The target is a probable 4-hydroxybenzoyl CoA thioesterase. Its site combines an exposed β-strand edge with a neighbouring helix and the loops around them, and the binder is a 71-residue minibinder.

Target sequence: MTAMTAPFVSEVEVRFRHCDPAGIVFYPRYFEMINDFVEEWFDKGMGLPFHALHVDRQIGTPLASVQCDFTAPSRWHEKLRQELAVRRIGGASFGADVRFVGPDGATRLKAALTIVTVNLRTMRSTAIPDDLRQRMQAFLITG

Starting binder: SLQSALSRNMRKRIRVRIRFDGGKVTIEILKISLGKPEYREAIAREVLKAFNKRFGGAFDVEKALEAFLRQ

Computed backbone of the complex, before any changes:
């Protein structure tokens, strides 16, 4: 685990299936990319893959809200740098800030996420498990 | 394209909220401030479909869309 408050970083290549006929990413496809990126963060960034939380512990981490601001188009075949930092950690929810950046260095989108930990047997919010809370700290924006 | 005709400022925004009430999942689009008005329904429908797919078909896309369009 890297201790330098760095965001979790990954990459996605814009595929034909993401694009409208002009070869530009159609807005709803970004939400699919964001969902995949959050899952990757849990797995590769925190070592707590969704499958283990879901199946073994009956804990879900669904999005409770998303605000996405789109600042520049992304085109077919571009590789986008994906960045995630934890904005805050609450009792049963946490905030994450996501940014997609193009190869030109331009921000393509910024997304503010609120994620809730949920007991899957009851579908009610539950306290963030201690190990998840601890592992998120590596990505927490210090203010 | 539809999206390429949009404004270059930071006002291109989509906001979505998902609620979990005792095993029931509901979704609400709070804001779409991008695209021409005539494309608003198509974008909203595809946003709702994308989230519904992620939630395993847990909510009624057409009902959520109708609720959004009445706003």
């Amino acid at each position: 685990m890297t201790a330098m408050t760095a965001p979790f970083v990954s990459e996605v290549e814009v595929r034909f299936r993401h694009c409208d006929p002009a070869g530009i990413v159609f807005y709803p496809r970004y939400f699919e990319m964001i969902n995949d990126f959050v899952e990757e963060w849990f797995d590769k960034g925190m070592g707590l893959p969704f499958h283990a939380l879901h199946v073994d512990r009956q804990i879900g981490t669904p999005l409770a809200s998303v605000q996405c601001d789109f600042t520049a188009p992304s085109r077919w075949h571009e590789k986008l740098r994906q960045e995630l930092a934890v904005r805050r950690i609450g009792g049963a929810s946490f905030g994450a800030d996501v940014r997609f950046v193009g190869p030109d260095g331009a921000t393509r989108l910024k997304a503010a996420l609120t994620i809730v930990t949920v007991n899957l047997r009851t579908m009610r919010s539950t306290a963030i498990p201690d190990d998840l809370r601890q592992r998120m700290q590596a990505f927490l924006i210090t203010g | 394209s539809l999206q390429s005709a949009l404004s270059r400022n930071m006002r291109k925004r989509i906001r979505v909220r998902i609620r979990f009430d005792g095993g029931k999942v509901t979704i609400e689009i709070l804001k779409i401030s991008l695209g021409k008005p005539e494309y608003r329904e198509a974008i909203a429908r595809e946003v709702l479909k994308a989230f519904n797919k992620r939630f395993g078909g847990a909510f009624d896309v057409e009902k959520a869309l109708e609720a959004f369009l009445r706003q």

In the starting design, the binder's first strand pairs with the target strand running from A64 to F70, while its second helix lies across target F26, P28, F31 and N35. All structures and changes in binding described here come from computational prediction, not from laboratory measurement.

## Round 1: E46->M

Binder E46, in the second helix, rests against target F26 and P28 and forms a salt bridge with R29. Changing it to methionine is expected to hurt. M46 keeps the contacts with F26 and P28 but has no charge to pair with R29, which probably accounts for the loss.

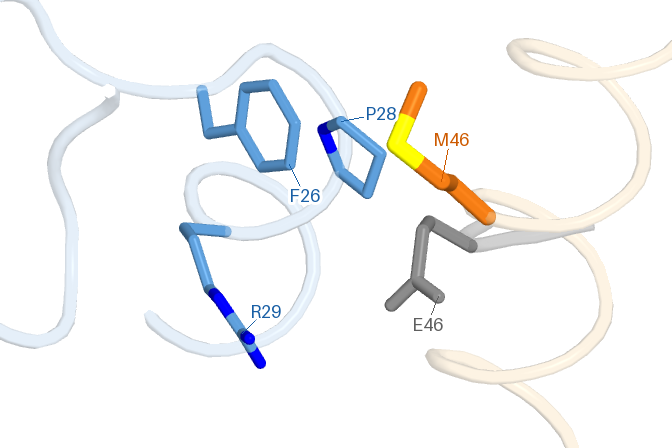
E46->M is shown beside target F26, P28 and R29, with the old side chain in gray, the new one in orange and the target's residues in blue. Each close-up shows one of several predicted models, with close polar atoms joined by dashes; some don't hold up in repeat predictions, and the text doesn't count them.

## Round 2: G22->R

G22 sits in a binder loop and has no lasting contact with the target. With arginine there, the modelled interaction is about the same, and the substitution is not kept. The new side chain finds no steady partner either, so it seems to add nothing to the interface.

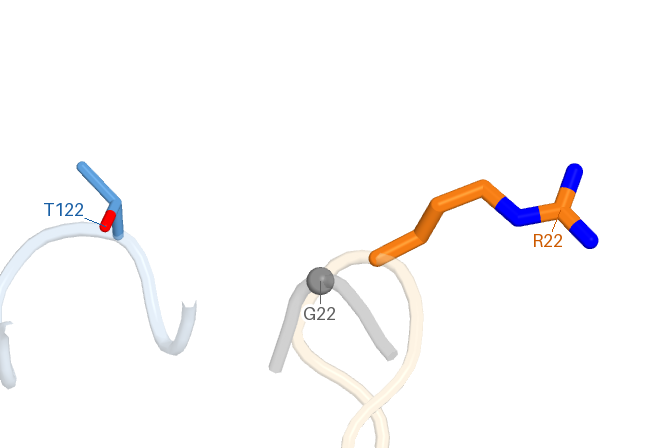
G22->R is shown with target T122.

## Round 3: K12->L

Binder K12, in the first strand, lies against target F70 and shares a backbone hydrogen bond with it. The predicted effect of leucine is negative. L12 keeps both interactions and adds target Y27, which binder I14 and I43 now also reach. Meanwhile, binder L34 loses Y27 and binder V47 loses target P28. This reshuffling may cost more than it returns, though the contacts give no clear answer.

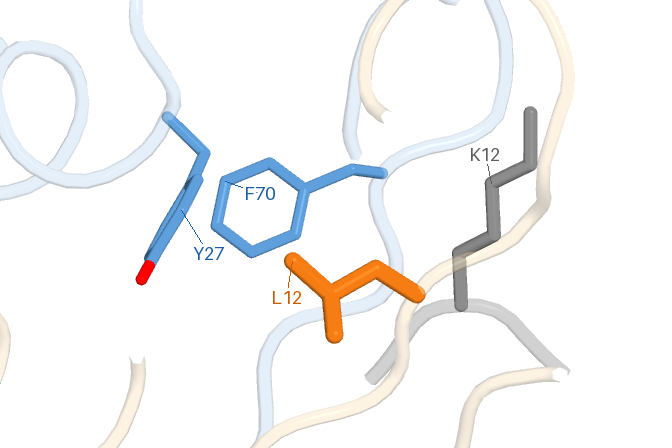
K12->L is shown with target Y27 and F70.

## Round 4: Q3->V

Q3 belongs to the binder's first helix and does not steadily touch the target in this design. The valine variant is less likely to bind, by the model. V3 makes no regular contact either, so the interface does not explain the result. Valine's poor fit to helical backbones is one possible cause.

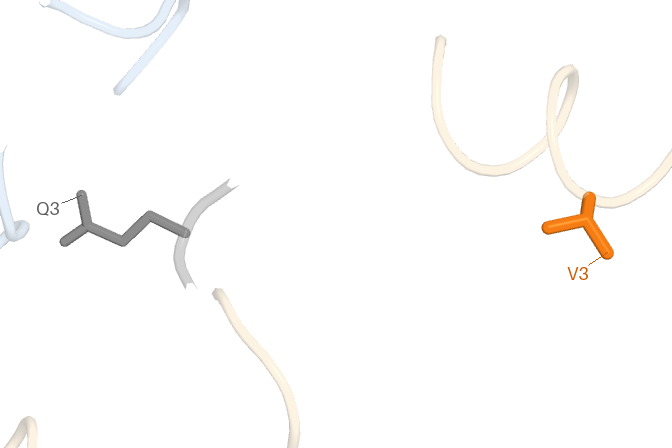
Q3->V is shown with the old binder laid onto the new pose and no target residue near enough to draw.

## Round 5: E46->R

This substitution reverses the charge of binder E46, which touches target F26 and P28 and pairs with R29. The modelled interaction gets weaker. The binder can no longer be placed reliably, so its new contacts are unknown. Losing the salt bridge is again a likely cause, perhaps with added repulsion from R29.

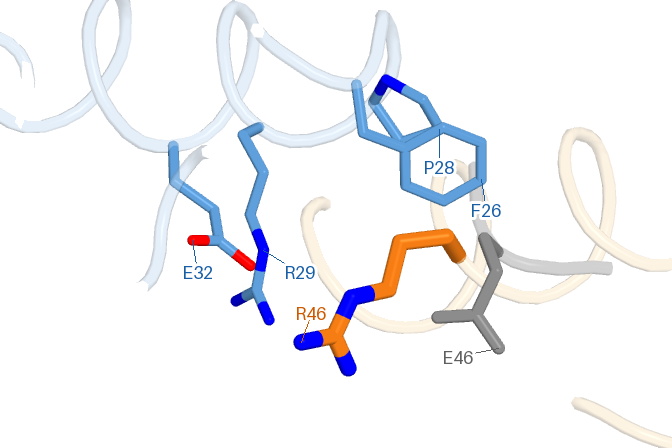
E46->R is shown with target F26, P28, R29 and E32.

## Round 6: V16->Q

Binder V16 lies midway along the paired strand, its backbone hydrogen-bonded to target V66. Glutamine here is expected to hurt a great deal, and the prediction settles on no dependable arrangement. Valine is nonpolar and favors strands, so a longer, polar side chain may unsettle the pairing even though the bond itself involves only backbone atoms.

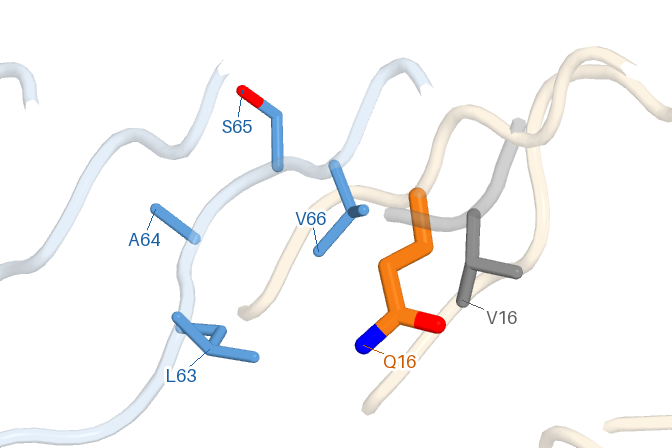
V16->Q is shown with target L63, A64, S65 and V66.

## Round 7: R13->H

From the first strand, binder R13 lies along target Q67 and forms a salt bridge with D69. Histidine makes the design far less likely to bind, by the model. No trustworthy complex emerges to show why. Histidine is shorter and mostly uncharged, so it plausibly cannot replace arginine as a partner for D69.

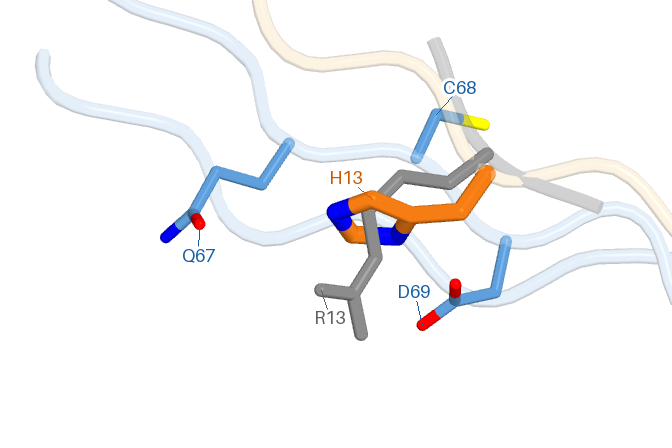
R13->H is shown with target Q67, C68 and D69.

## Round 8: E46->F

An aromatic ring replaces binder E46, the neighbour of target F26 and P28 and the charge partner of R29. The predicted effect is negative. F46 touches all of these, and binder K12 gains target Y27, but the salt bridge is gone. Methionine, arginine and phenylalanine all lack the negative charge, which suggests that it matters more here than extra packing.

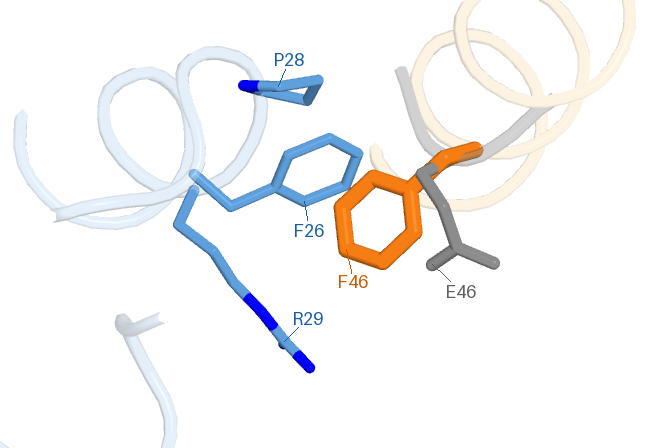
E46->F is shown with target F26, P28 and R29.

## Round 9: L34->H

L34 reaches from a binder loop to the rings of target Y27 and F70. With histidine, the modelled interaction gets weaker. H34 has no stable contact and the binder shifts: its S7 hydrogen-bonds to target D20, its K12 and I14 meet target Y27, and its E46 and V47 leave target P28. The more polar histidine probably suits this aromatic patch less well. The starting design remains the best design so far.

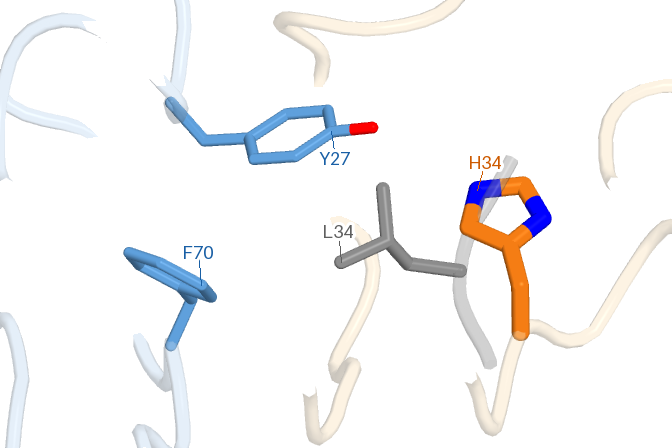
L34->H is shown with target Y27 and F70.

## Round 10: R54->I

Binder R54, late in the second helix, leans on target N35 and F50 without forming a salt bridge. Isoleucine makes the modelled interaction much stronger, and this variant becomes the best design so far. I54 keeps N35 and gives up F50, while binder F20 gains target V116. A compact nonpolar residue may seat the helix better than a long, unpaired charged one, although the contact changes are modest for so large an effect.

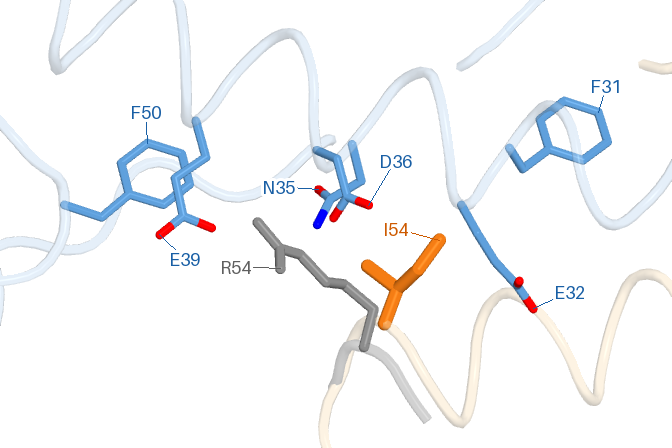
R54->I is shown with target F31, E32, N35, D36, E39 and F50.

## Round 11: I14->M + F20->D + K53->R

In the design now carrying I54, binder I14 sits against target F31 and F70 and bonds to the C68 backbone. Binder F20 covers target P62 and V116, and binder K53 only grazes target E32. Together, the substitutions have a strongly negative predicted effect and leave the binder's placement uncertain. Putting a charge against nonpolar P62 and V116 is a natural suspect, but the three changes cannot be separated.

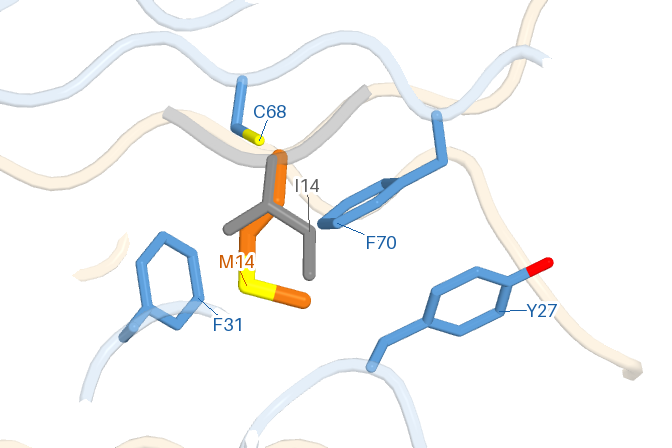
I14->M is shown with target Y27, F31, C68 and F70.

## Round 12: F55->V

Binder F55 rests on target P62 from the end of the second helix. Shrinking it to valine is expected to hurt. V55 loses steady contact with the target, and binder F20 comes away from target V116, although binder I18 gains target L63. Valine appears too short to fill the space beside P62.

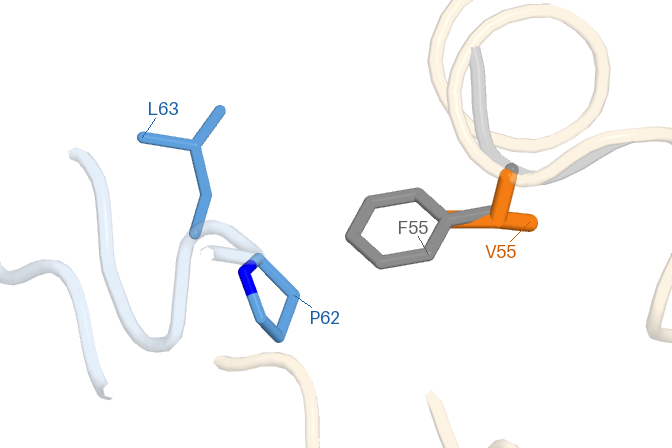
F55->V is shown with target P62 and L63.

## Round 13: R15->Y

On the paired strand, binder R15 lies against target Q67. The predicted effect of tyrosine is roughly neutral, so arginine stays. Y15 meets the same glutamine, suggesting that this contact does not depend on a positive charge.

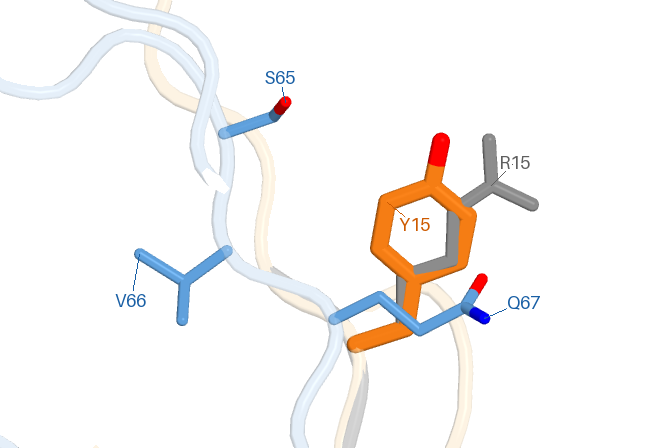
R15->Y is shown with target S65, V66 and Q67.

## Round 14: R13->Y + I18->M + F20->I

Binder R13 touches target Q67 and pairs with D69, binder I18 contacts target A64 and bonds to its backbone, and binder F20 covers target P62 and V116. The combined variant is much less likely to bind, by the model. Y13 touches D69 without a salt bridge, M18 keeps A64 and adds P62, and I20 trades its former partners for target M123. Binder K12 also stops packing against target F70. The missing salt bridge fits round 7, but the other substitutions may contribute.

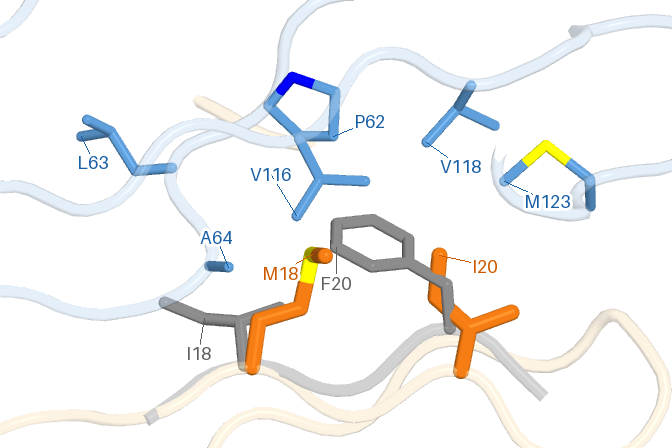
F20->I + I18->M is shown with target P62, L63, A64, V116, V118 and M123.

## Round 15: R11->E + R15->Y + A50->G

Binder R11, in a loop, just brushes target D69, while binder R15 meets target Q67 and binder A50 meets target E32. With all three replaced, the modelled interaction gets far weaker. E11 brings a like charge close to D69, Y15 keeps Q67, and G50 hardly reaches E32. Since R15->Y alone changes little, the likelier causes are repulsion at position 11, a second helix loosened by glycine, or both.

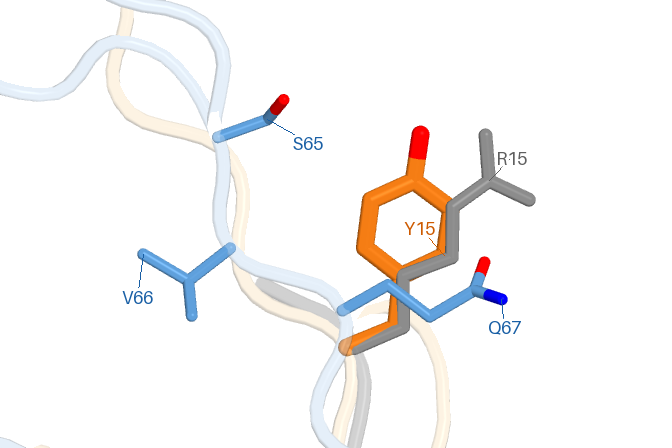
R15->Y is shown with target S65, V66 and Q67.

## Round 16: V25->P

V25, in a binder loop, makes only glancing contact with target M123. Proline is expected to help, and it joins I54 in the best design so far. P25 itself still scarcely meets M123, but binder F20 gains target V118 and M123, and binder D21 gains a backbone hydrogen bond to target R124. Proline restricts the backbone, so it may hold the loop in a shape that presents these residues to the target.

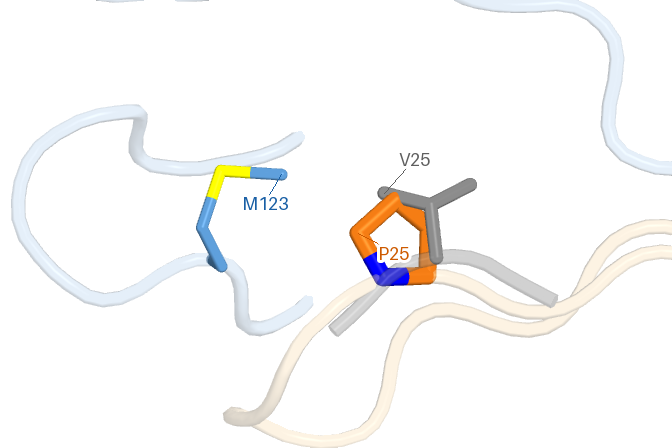
V25->P is shown with target M123.

## Round 17: R15->I

Binder R15 now hydrogen-bonds to target Q67 as well as lying against it. The isoleucine variant is about as likely to bind, by the model, and is not carried forward. I15 keeps the packing without the hydrogen bond. As with tyrosine, simple contact with Q67 seems to be enough.

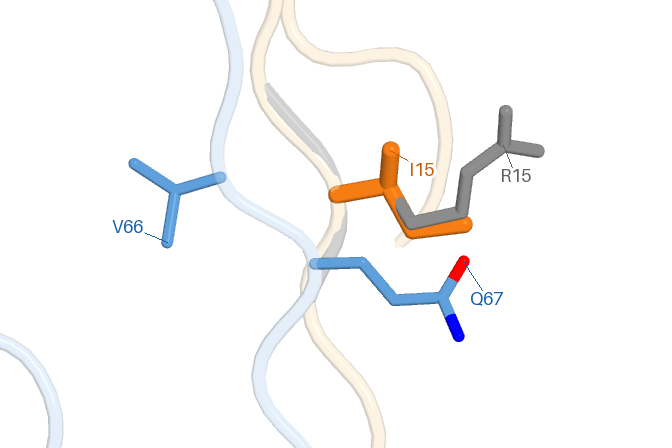
R15->I is shown with target V66 and Q67.

## Round 18: R11->P + G35->R + V47->T

Binder loop residues R11 and G35 have no persistent target contact, while V47, in the second helix, sits on target P28 and F31. The predicted effect is positive, and all three substitutions are kept. P11 lies against target Y27 and F70, R35 skims F70, and T47 hydrogen-bonds to Y27. The binder's first helix also engages, with Q3 on target D20 and F26 and binder L6 on F26. In exchange, binder K12 loses its packing against F70, and binder L34 leaves Y27 and F70. A better fit around these aromatic rings may explain the gain, but no single substitution can be credited.

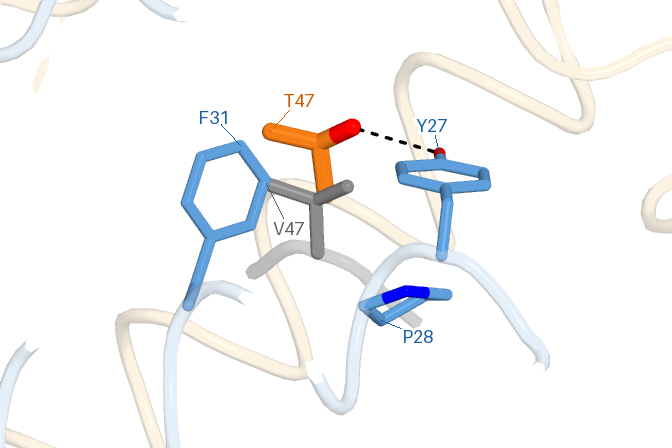
V47->T is shown with target Y27, P28 and F31.

## The resulting design and what the target wants

The best design overall carries R11->P + V25->P + G35->R + V47->T + R54->I, and its modelled interaction is far stronger than that of the start, with a confidently predicted interface.

Final binder: SLQSALSRNMPKRIRVRIRFDGGKPTIEILKISLRKPEYREAIARETLKAFNKIFGGAFDVEKALEAFLRQ

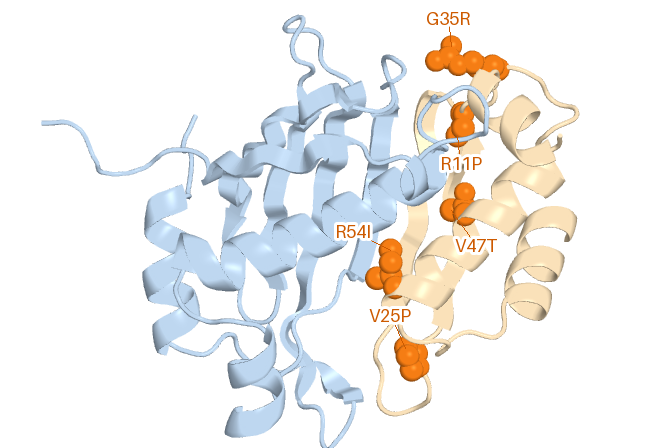
The whole final complex is shown with the target in pale blue, the binder in pale orange and the side chains that differ from the start as orange spheres.

The predictions favor a binder strand whose positions 12, 14, 16 and 18 pair with the backbones of target F70, C68, V66 and A64. Along it, they prefer valine to glutamine at 16, lysine to leucine at 12, and arginine at 13 to meet target D69. Binder position 15 is tolerant, accepting arginine, tyrosine or isoleucine.

Around that strand, they favor nonpolar side chains: binder I14 and F51 against target F31, a compact I54 in place of arginine near target N35, and large rings at binder 20 and 55 around target P62. Proline at binder 25 is favored too, apparently for helping its loop reach target V118, M123 and R124. Target Y27 and F70 seem to want nonpolar cover, supplied first by binder L34 and finally by binder M10, P11 and I14, with binder T47 adding a hydrogen bond to Y27. Positions 11, 35 and 47 are best carried over as a set. Glutamate is preferred at binder 46, although its salt bridge to target R29 does not appear in the final complex.

The predictions argue against removing the charge at binder 13 or 46, placing polar residues at 16 or 34, shrinking the ring at 55, and putting valine at 3. On weaker evidence, drawn only from combined substitutions, they also discourage an acid at binder 11 or 20 and glycine at 50.